Interviewer: The target is large ribosomal subunit protein eL14, with this sequence: MTAIEVGRICVKATGREAGKRCVIVDLADKSFVLVTGPKSVTGVRRRRANINHVEPLQDKVEIKRGATDEEVAEALKKLEKQKK

The starting nanobody, numbered sequentially along its chain, is: QVQLVESGGGSVQAGGSLRLSCAASGVNFVILIMGWFRQAPGKQREFVAAIRWIRGITYYADSVKGRFTITRDNAKNTMYLQMDSLKPEDTAVYYCNAAVYTRGLGEYNYWGQGTQVTVSS

Computed backbone of the complex, before any changes:
Amino acid sequence: MTAIEVGRICVKATGREAGKRCVIVDLADKSFVLVTGPKSVTGVRRRRANINHVEPLQDKVEIKRGATDEEVAEALKKLEKQKK
Amino acid sequence: QVQLVESGGGSVQAGGSLRLSCAASGVNFVILIMGWFRQAPGKQREFVAAIRWIRGITYYADSVKGRFTITRDNAKNTMYLQMDSLKPEDTAVYYCNAAVYTRGLGEYNYWGQGTQVTVSS
């Protein structure tokens, strides 16, 4: 079971962005997280998302809470290189 | 590397039913989420339904709740959309979408070519 936490890679499960990858950047409350793709990388806008509407994956990136879209994009690049 | 093939589209009268299928094929992939989107001429593509593959949890757009049912056959890597009580406003090209994980490549999002659904009054 993968944890809902800052840096967790997820896939949006519903709505216009369904099927697209995003990263949790903040834990807003018990039911909501702040996610970003970022939009330029995955098409997912930085916004609040219900935790029941994301599918958490095994992969994480190393980021600080509240990381910017640029920082998340860099972290995703770093992860892609490490998996090779 | 993953291909999605839709089938089951066609023409029906209002009140009728159709069943769409989408089969995913390829090597070394795991389905995470599959779903259906649709696009009518001159309109933006809109979300219809999705299913989280492992847990089987489903989501529906408000406009189709109670009329459409998404299901999957895990063994065949195939999802289905049963469309009942069809209305002329359901007329659109329906697209299969899948978020998959591919070993060595990571997470990818794939689209089918689309299948036409036409509902006449």
């Amino acid at each position: 079971m993968t944890a809902i936490e800052v840096g967790r890679i997820c896939v949006k499960a519903t709505g216009r962005e369904a099927g697209k990858r995003c990263v949790i950047v903040d834990l807003a409350d018990k039911s909501f997280v702040l996610v970003t793709g970022p939009k330029s990388v995955t098409g997912v806008r930085r916004r609040r998302a219900n935790i029941n509407h994301v599918e958490p994956l095994q992969d994480k990136v190393e980021i600080k809470r509240g990381a910017t879209d640029e920082e998340v994009a860099e972290a995703l690049k770093k992860l892609e290189k490490q998996k090779k | 590397q993953v291909q999605l093939v839709e089938s089951g589209g066609g023409s029906v009268q209002a009140g009728g039913s159709l069943r769409l299928s989408c089969a995913a094929s390829g090597v070394n992939f795991v389905i995470l989420i599959m779903g259906w989107f649709r696009q009518a001429p001159g309109k933006q593509r809109e979300f219809v339904a999705a299913i989280r593959w492992i847990r089987g949890i489903t989501y529906y757009a408000d406009s189709v709740k109670g009329r459409f049912t998404i299901t999957r056959d895990n063994a065949k890597n195939t999802m289905y959309l049963q469309m009942d009580s069809l209305k002329p406003e359901d007329t659109a090209v329906y697209y299969c979408n899948a978020a998959v994980y591919t070993r060595g490549l990571g997470e990818y999002n794939y689209w089918g070519q689309g299948t036409q659904v036409t509902v006449s009054s």

Designer: All structures and binding outcomes here are computed, not measured.

Interviewer: Does Gly106Pro, in the binder's CDR3, make it stick better?

Designer: Yes, predicted binding improves, and this candidate becomes the incumbent. Glycine has no steady contact, whereas proline rests against target Arg21 and hydrogen-bonds to it through its backbone. Binder Arg45 also loses its proximity to the like-charged target Lys20. These changes may outweigh a lost hydrogen bond between binder Asn109 and target Gly19.

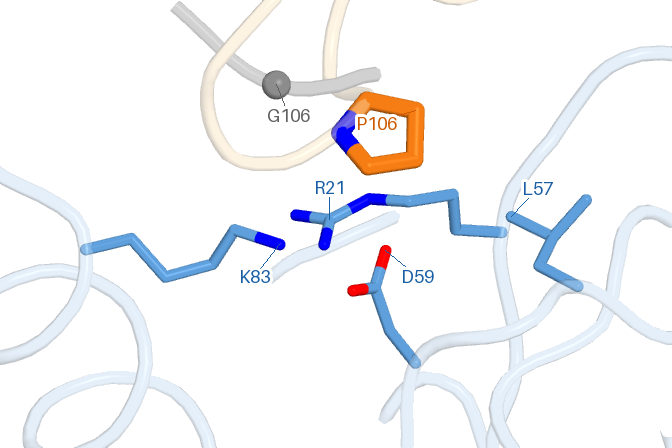
Gly106Pro near target Arg21, Leu57, Asp59 and Lys83, with the old residue gray, the new one orange and the target's residues blue. These views use one predicted model apiece and draw its polar contacts as dashes; some don't hold up in repeat predictions, and the text doesn't count them.

Interviewer: True or false: Val100Asn, in CDR3, strengthens binding.

Designer: False; predicted binding gets far weaker, with no reliable placement on the target. The valine has no steady target contact, so contacts don't explain this. Perhaps it supports the loop's shape in a way polar asparagine cannot.

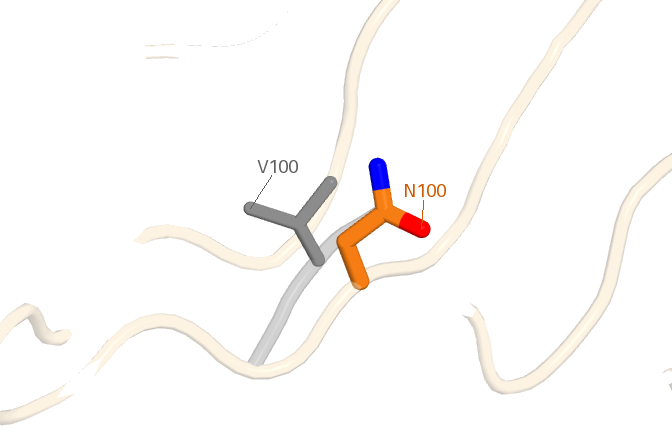
Val100Asn, with no target residue close enough to draw.

Interviewer: What is your estimate for Ile33Arg, Arg52Lys and Tyr101Gly, one in each CDR: stronger, weaker or unchanged?

Designer: Much weaker, by this estimate, and the complex is uncertain. In the incumbent, Ile33 lies against target Val11, Ala13 and Glu55, while binder Arg52 forms a salt bridge with that glutamate and hydrogen-bonds to the target backbone at Asn52 and Val54. Binder Tyr101 only grazes the surface. A long, charged arginine may fit poorly against valine and alanine, but no substitution is isolated.

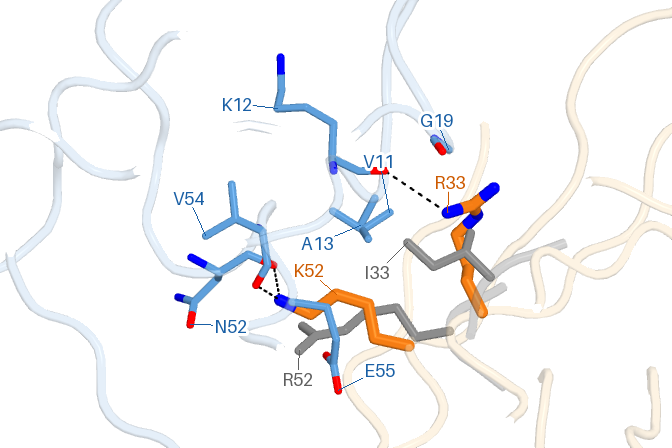
Arg52Lys and Ile33Arg near target Val11, Ala13, Asn52 and Glu55.

Interviewer: Would Tyr59Asn, in CDR2, count as affinity-maturing?

Designer: No, it sharply erodes predicted affinity, leaving no convincing binding mode. The tyrosine covers target Ala13, Thr14 and His53 and hydrogen-bonds to the backbone of target Asn52. Asparagine can hydrogen-bond too, but probably lacks the ring's reach and breadth.

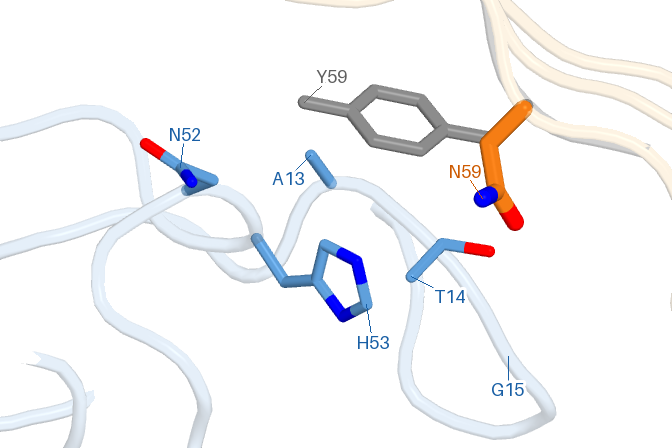
Tyr59Asn, laid onto the incumbent's pose, near target Ala13, Thr14, Asn52 and His53.

Interviewer: Do Ile33Asp in CDR1, with Gly104Ser and Glu107Lys in CDR3, improve the binder's grip?

Designer: No, modelled binding is far worse, with no dependable pose. Aspartate brings charge to where isoleucine meets target Val11, Ala13 and the already negative Glu55. Binder Glu107 pairs with target Arg21, which lysine could repel. Either might hurt, though neither is separated from the change at binder Gly104, which only brushes target Lys83.

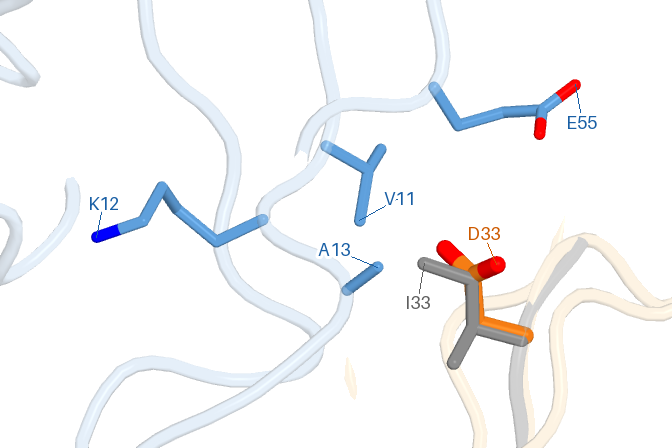
Ile33Asp, laid onto the incumbent's pose, near target Val11, Ala13 and Glu55.

Interviewer: True or false: Leu32Arg in CDR1, with Leu105Tyr and Glu107Val in CDR3, strengthens binding.

Designer: False; expected binding falls steeply, and the binder has no clear placement. In the incumbent, Leu32 contacts target Leu57, and Leu105 contacts target Glu80. Valine cannot keep the glutamate's salt bridge to target Arg21, and arginine puts charge at a hydrophobic contact. Both are plausible costs, but the blame can't be divided.

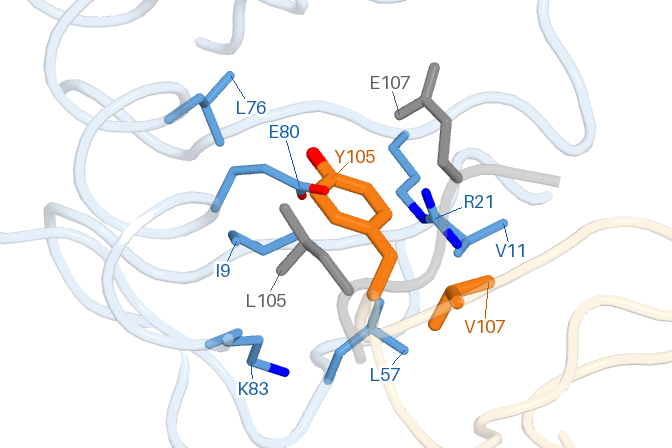
Leu105Tyr and Glu107Val near target Arg21, Leu57 and Glu80.

Interviewer: Would you estimate that Leu32Val with Leu105His strengthens, weakens or preserves binding?

Designer: Strengthens, by this estimate, and both join Pro106 in the new incumbent. Valine keeps the contact with target Leu57 and adds Glu55. Histidine gives up target Glu80 and merely skims Lys83. Binder Asn109 regains its bond to target Gly19, while binder Pro106 loses its packing against target Arg21. The compact valine may seat CDR1 better, though it isn't tested alone.

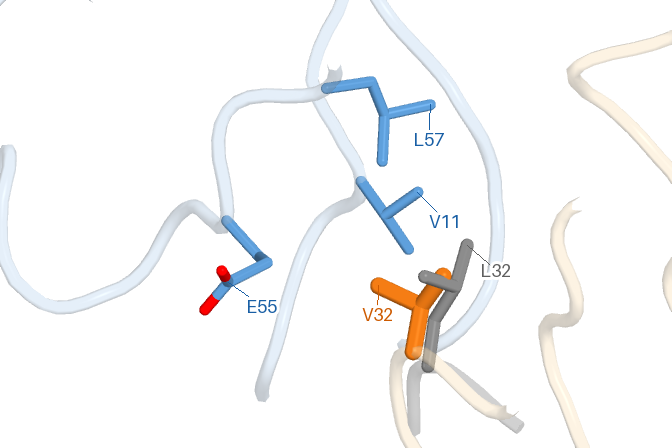
Leu32Val near target Val11, Glu55 and Leu57.

Interviewer: Would Arg52Tyr, Tyr101Arg and His105Asn together mature affinity?

Designer: No, predicted affinity drops greatly, and the binder sits differently. Binder position 52 loses its salt bridge to target Glu55 and its bonds to the target backbone, with tyrosine lying against target Arg21 and Leu57 instead. Binder Arg101 pairs with target Glu80 but approaches the positive Arg21, and binder Asn105 has no steady partner. Losing the arginine anchor may be what allows the shift.

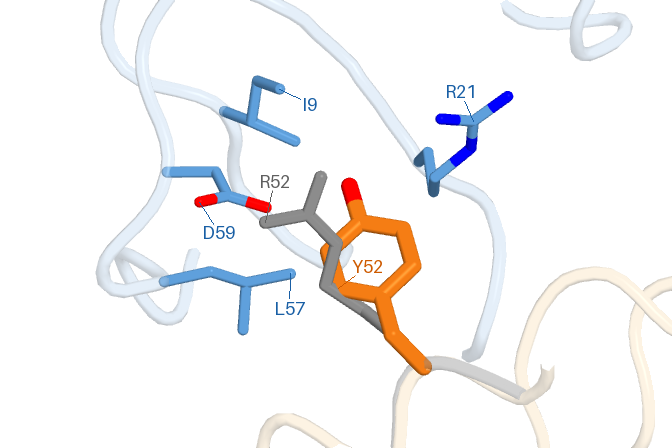
Arg52Tyr, with the old binder laid onto the new pose, near target Ile9, Arg21, Leu57 and Asp59.

Interviewer: Does Tyr59Lys make the binder stick better?

Designer: No, predicted binding is much worse, and no trustworthy complex emerges. Lysine has length, but it is flexible and charged, with no flat face to lay over target Ala13, Thr14 and His53. Together with the asparagine result, this suggests the tyrosine's shape matters.

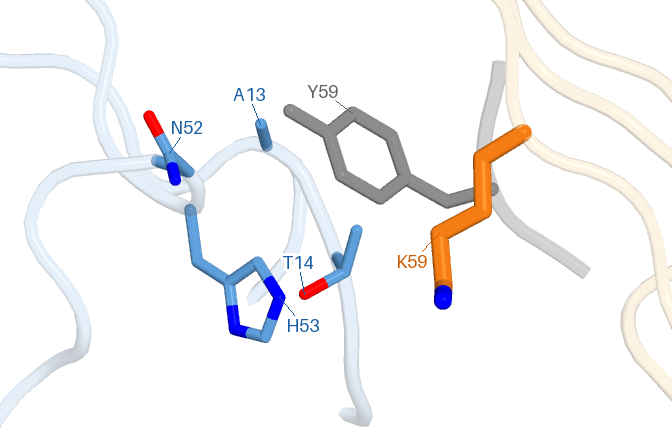
Tyr59Lys near target Ala13, Thr14, Asn52 and His53.

Interviewer: True or false: Gly104Ser, His105Tyr and Pro106Gly, all in CDR3, strengthen binding.

Designer: True, computed binding improves, and all three carry forward into the incumbent. Tyrosine settles against target Glu80, where histidine only skimmed Lys83. The serine and glycine make no steady contact, but binder Tyr101 now packs against and hydrogen-bonds to target Gln58. The loop may rearrange to present both rings. Credit belongs to the combination, and the once helpful proline proves dispensable here.

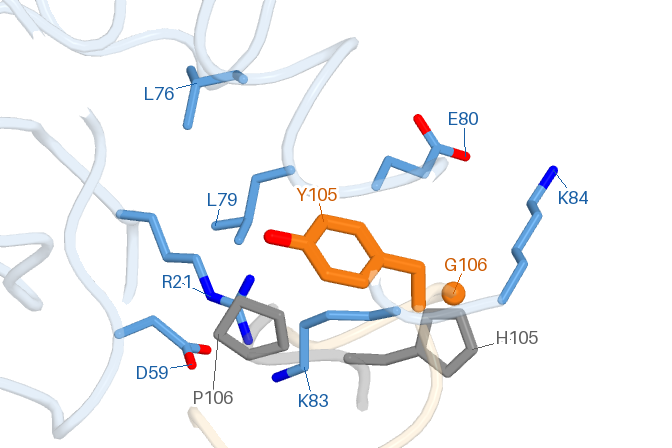
His105Tyr and Pro106Gly near target Arg21, Glu80 and Lys83.

Interviewer: What is your estimate for Tyr59Asn with the CDR3 substitution Tyr108Thr?

Designer: Far weaker predicted binding, without a settled pose. Binder Tyr108 lies along target Lys20 and Arg21, whose long side chains offer a ring more surface than threonine could probably cover. However, Tyr59Asn was already damaging alone, so the threonine's share is unknown.

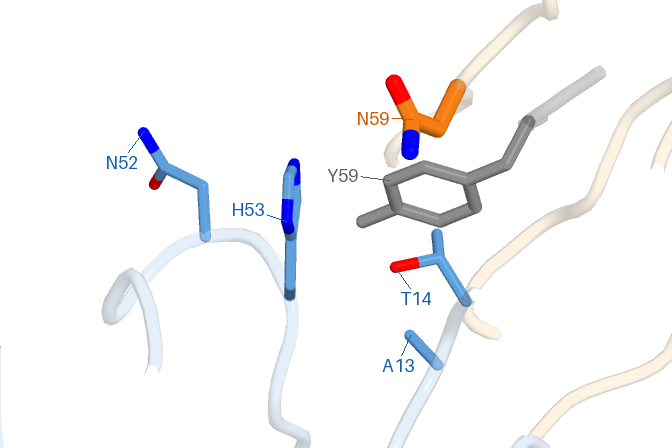
Tyr59Asn near target Ala13, Thr14, Asn52 and His53.

Interviewer: Is Asn109Ser, in CDR3, an affinity-maturing substitution?

Designer: No, it erodes predicted affinity, though less severely than the other setbacks so far. Asparagine hydrogen-bonds to the backbone of target Gly19, while serine hardly reaches that residue, presumably because it is shorter. Binder Val32 also loses contact with target Val11.

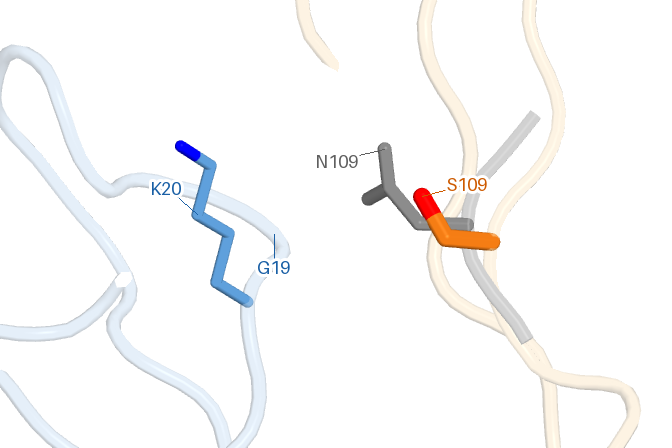
Asn109Ser near target Gly19 and Lys20.

Interviewer: Does Arg52Lys, with Arg103Leu in CDR3, give a tighter binder?

Designer: No, modelled binding is far worse, and the contacts don't readily explain it. Lysine loses arginine's contact with target Ala13, but keeps the Glu55 salt bridge and bonds to the target backbone at Asn52 and Val54. Leucine's backbone bonds to target Lys83, which its predecessor only brushed, and binder Ala99 gains contact with target Val11. A plausible-looking interface can still fare badly.

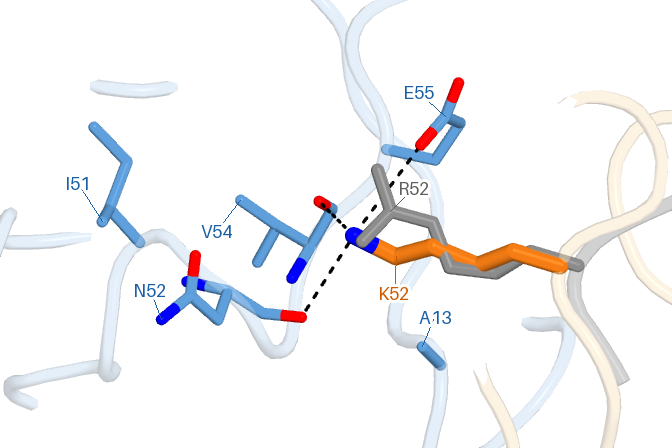
Arg52Lys near target Ala13, Asn52, Val54 and Glu55.

Interviewer: True or false: Arg52Gln, Tyr59Leu and Arg103Ser strengthen binding.

Designer: False; predicted binding gets much weaker, and the arrangement is unresolved. Neutral glutamine cannot form the salt bridge to target Glu55, and leucine lacks tyrosine's hydroxyl for bonding to target Asn52. Binder Arg103 has little contact to lose, so I suspect the CDR2 pair, without proof.

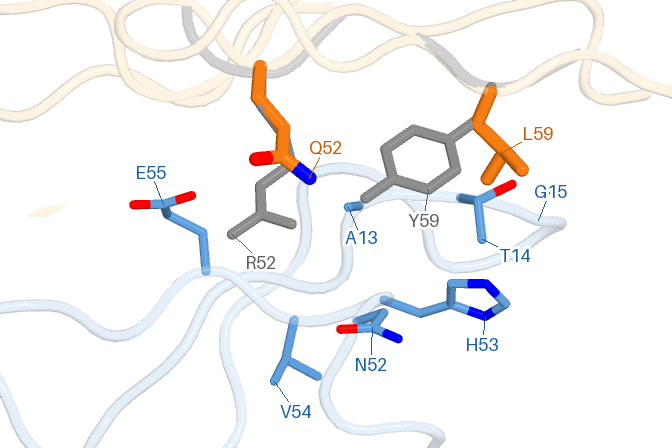
Arg52Gln and Tyr59Leu, laid onto the incumbent's pose, near target Ala13, Asn52, His53 and Glu55.

Interviewer: Do you expect Ile33Val with Tyr108Glu to strengthen, weaken or preserve binding?

Designer: Weaken it greatly, by this estimate. Valine keeps isoleucine's contacts with target Val11 and Ala13. Glutamate, despite its complementary charge, makes no steady contact where tyrosine lay along target Lys20 and Arg21. Binder Glu107 picks up that arginine, but binder Tyr105 loses target Glu80. The missing ring is the likelier cause, although it isn't isolated.

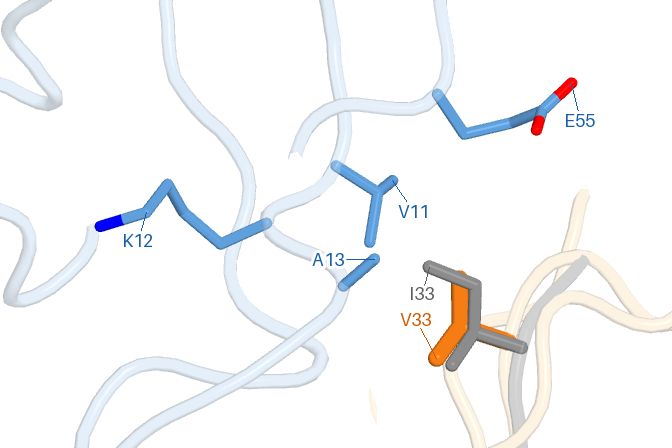
Ile33Val near target Val11, Lys12, Ala13 and Glu55.

Interviewer: Would Tyr101Leu, Tyr105Thr and Tyr108Gln be affinity-maturing?

Designer: No, expected affinity falls sharply, with no credible docked position. The incumbent's Tyr101 hydrogen-bonds to target Gln58, Asp59 and Lys83, which leucine's side chain cannot do. The other rings meet target Glu80, Lys20 and Arg21, so replacing all three probably strips away much of CDR3's grip.

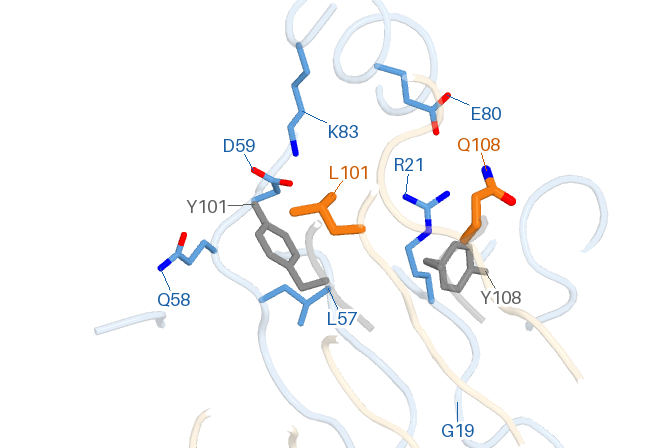
Tyr101Leu and Tyr108Gln near target Arg21, Gln58, Asp59 and Lys83.

Interviewer: Does Val32Tyr help the binder hold on?

Designer: No, it makes predicted binding far worse and the placement doubtful. Valine nestles against target Val11, Glu55 and Leu57. Leucine is also accommodated at this position, but a tyrosine ring is probably too bulky.

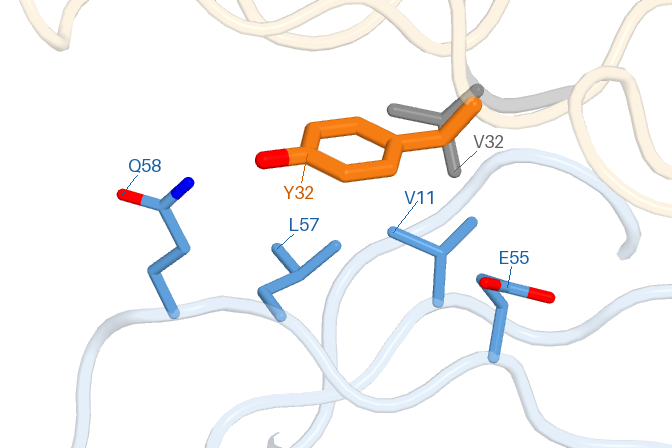
Val32Tyr near target Val11, Glu55, Leu57 and Gln58.

Interviewer: True or false: Ala99Ile, Tyr101Arg and Arg103Leu, all in CDR3, strengthen binding.

Designer: False; computed binding is much weaker, with no well-defined complex. Binder Ala99 sits against target Gly19, where isoleucine may not fit. Arginine may disrupt the tyrosine's bonds to target Gln58, Asp59 and Lys83. Arg103Leu appears in an earlier poor candidate too, so it can't be cleared.

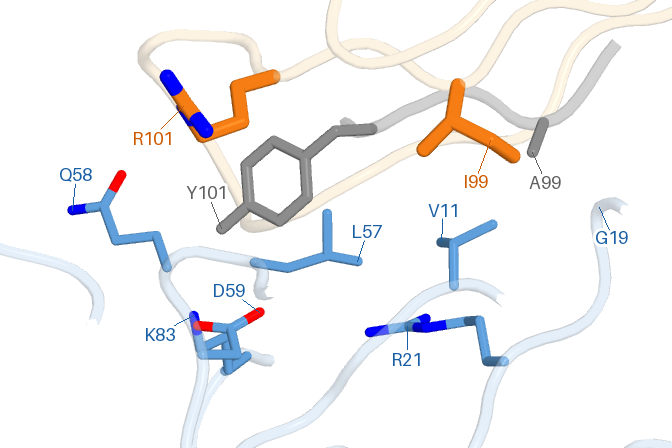
Tyr101Arg and Ala99Ile near target Gly19, Gln58, Asp59 and Lys83.

Interviewer: Which candidate is best overall?

Designer: The incumbent carrying Leu32Val, Gly104Ser and Leu105Tyr relative to the start, with position 106 back to glycine. Its predicted binding is far better than the starting design's, and its interface is modelled with confidence.

Its sequence is: QVQLVESGGGSVQAGGSLRLSCAASGVNFVIVIMGWFRQAPGKQREFVAAIRWIRGITYYADSVKGRFTITRDNAKNTMYLQMDSLKPEDTAVYYCNAAVYTRSYGEYNYWGQGTQVTVSS

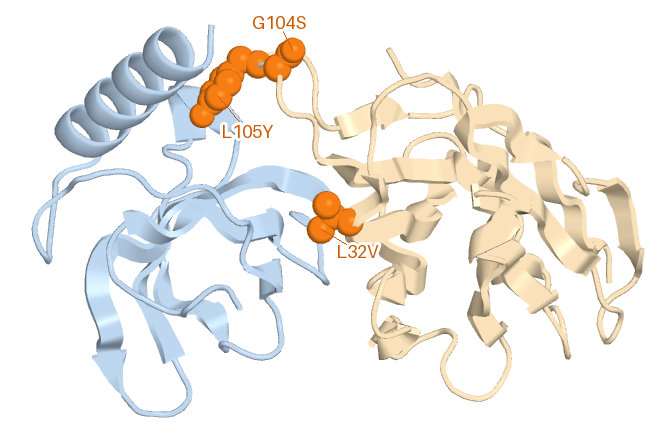
The final complex, with the target pale blue, the binder pale orange and side chains differing from the start as orange spheres.

Interviewer: What does this target want from a binder?

Designer: The predictions favor modestly sized hydrophobic side chains at binder positions 32 and 33, against target Val11, Ala13 and Leu57. In CDR2, they favor Arg52 pairing with target Glu55, and Tyr59 covering target Ala13, Thr14 and His53. Framework Phe37 and Phe47 meet the target loop around Ala18, but are never varied.

In CDR3, they favor keeping Val100, an Asn109 that reaches the backbone of target Gly19, and tyrosines at 101, 105 and 108 against polar and charged target side chains. Single substitutions support the choices at binder positions 32, 59, 100 and 109; the rest is inferred from combinations. The predictions argue against bulk or charge at the CDR1 contacts, against replacing binder Arg52 even with lysine, and against trading a well-placed ring for charge alone.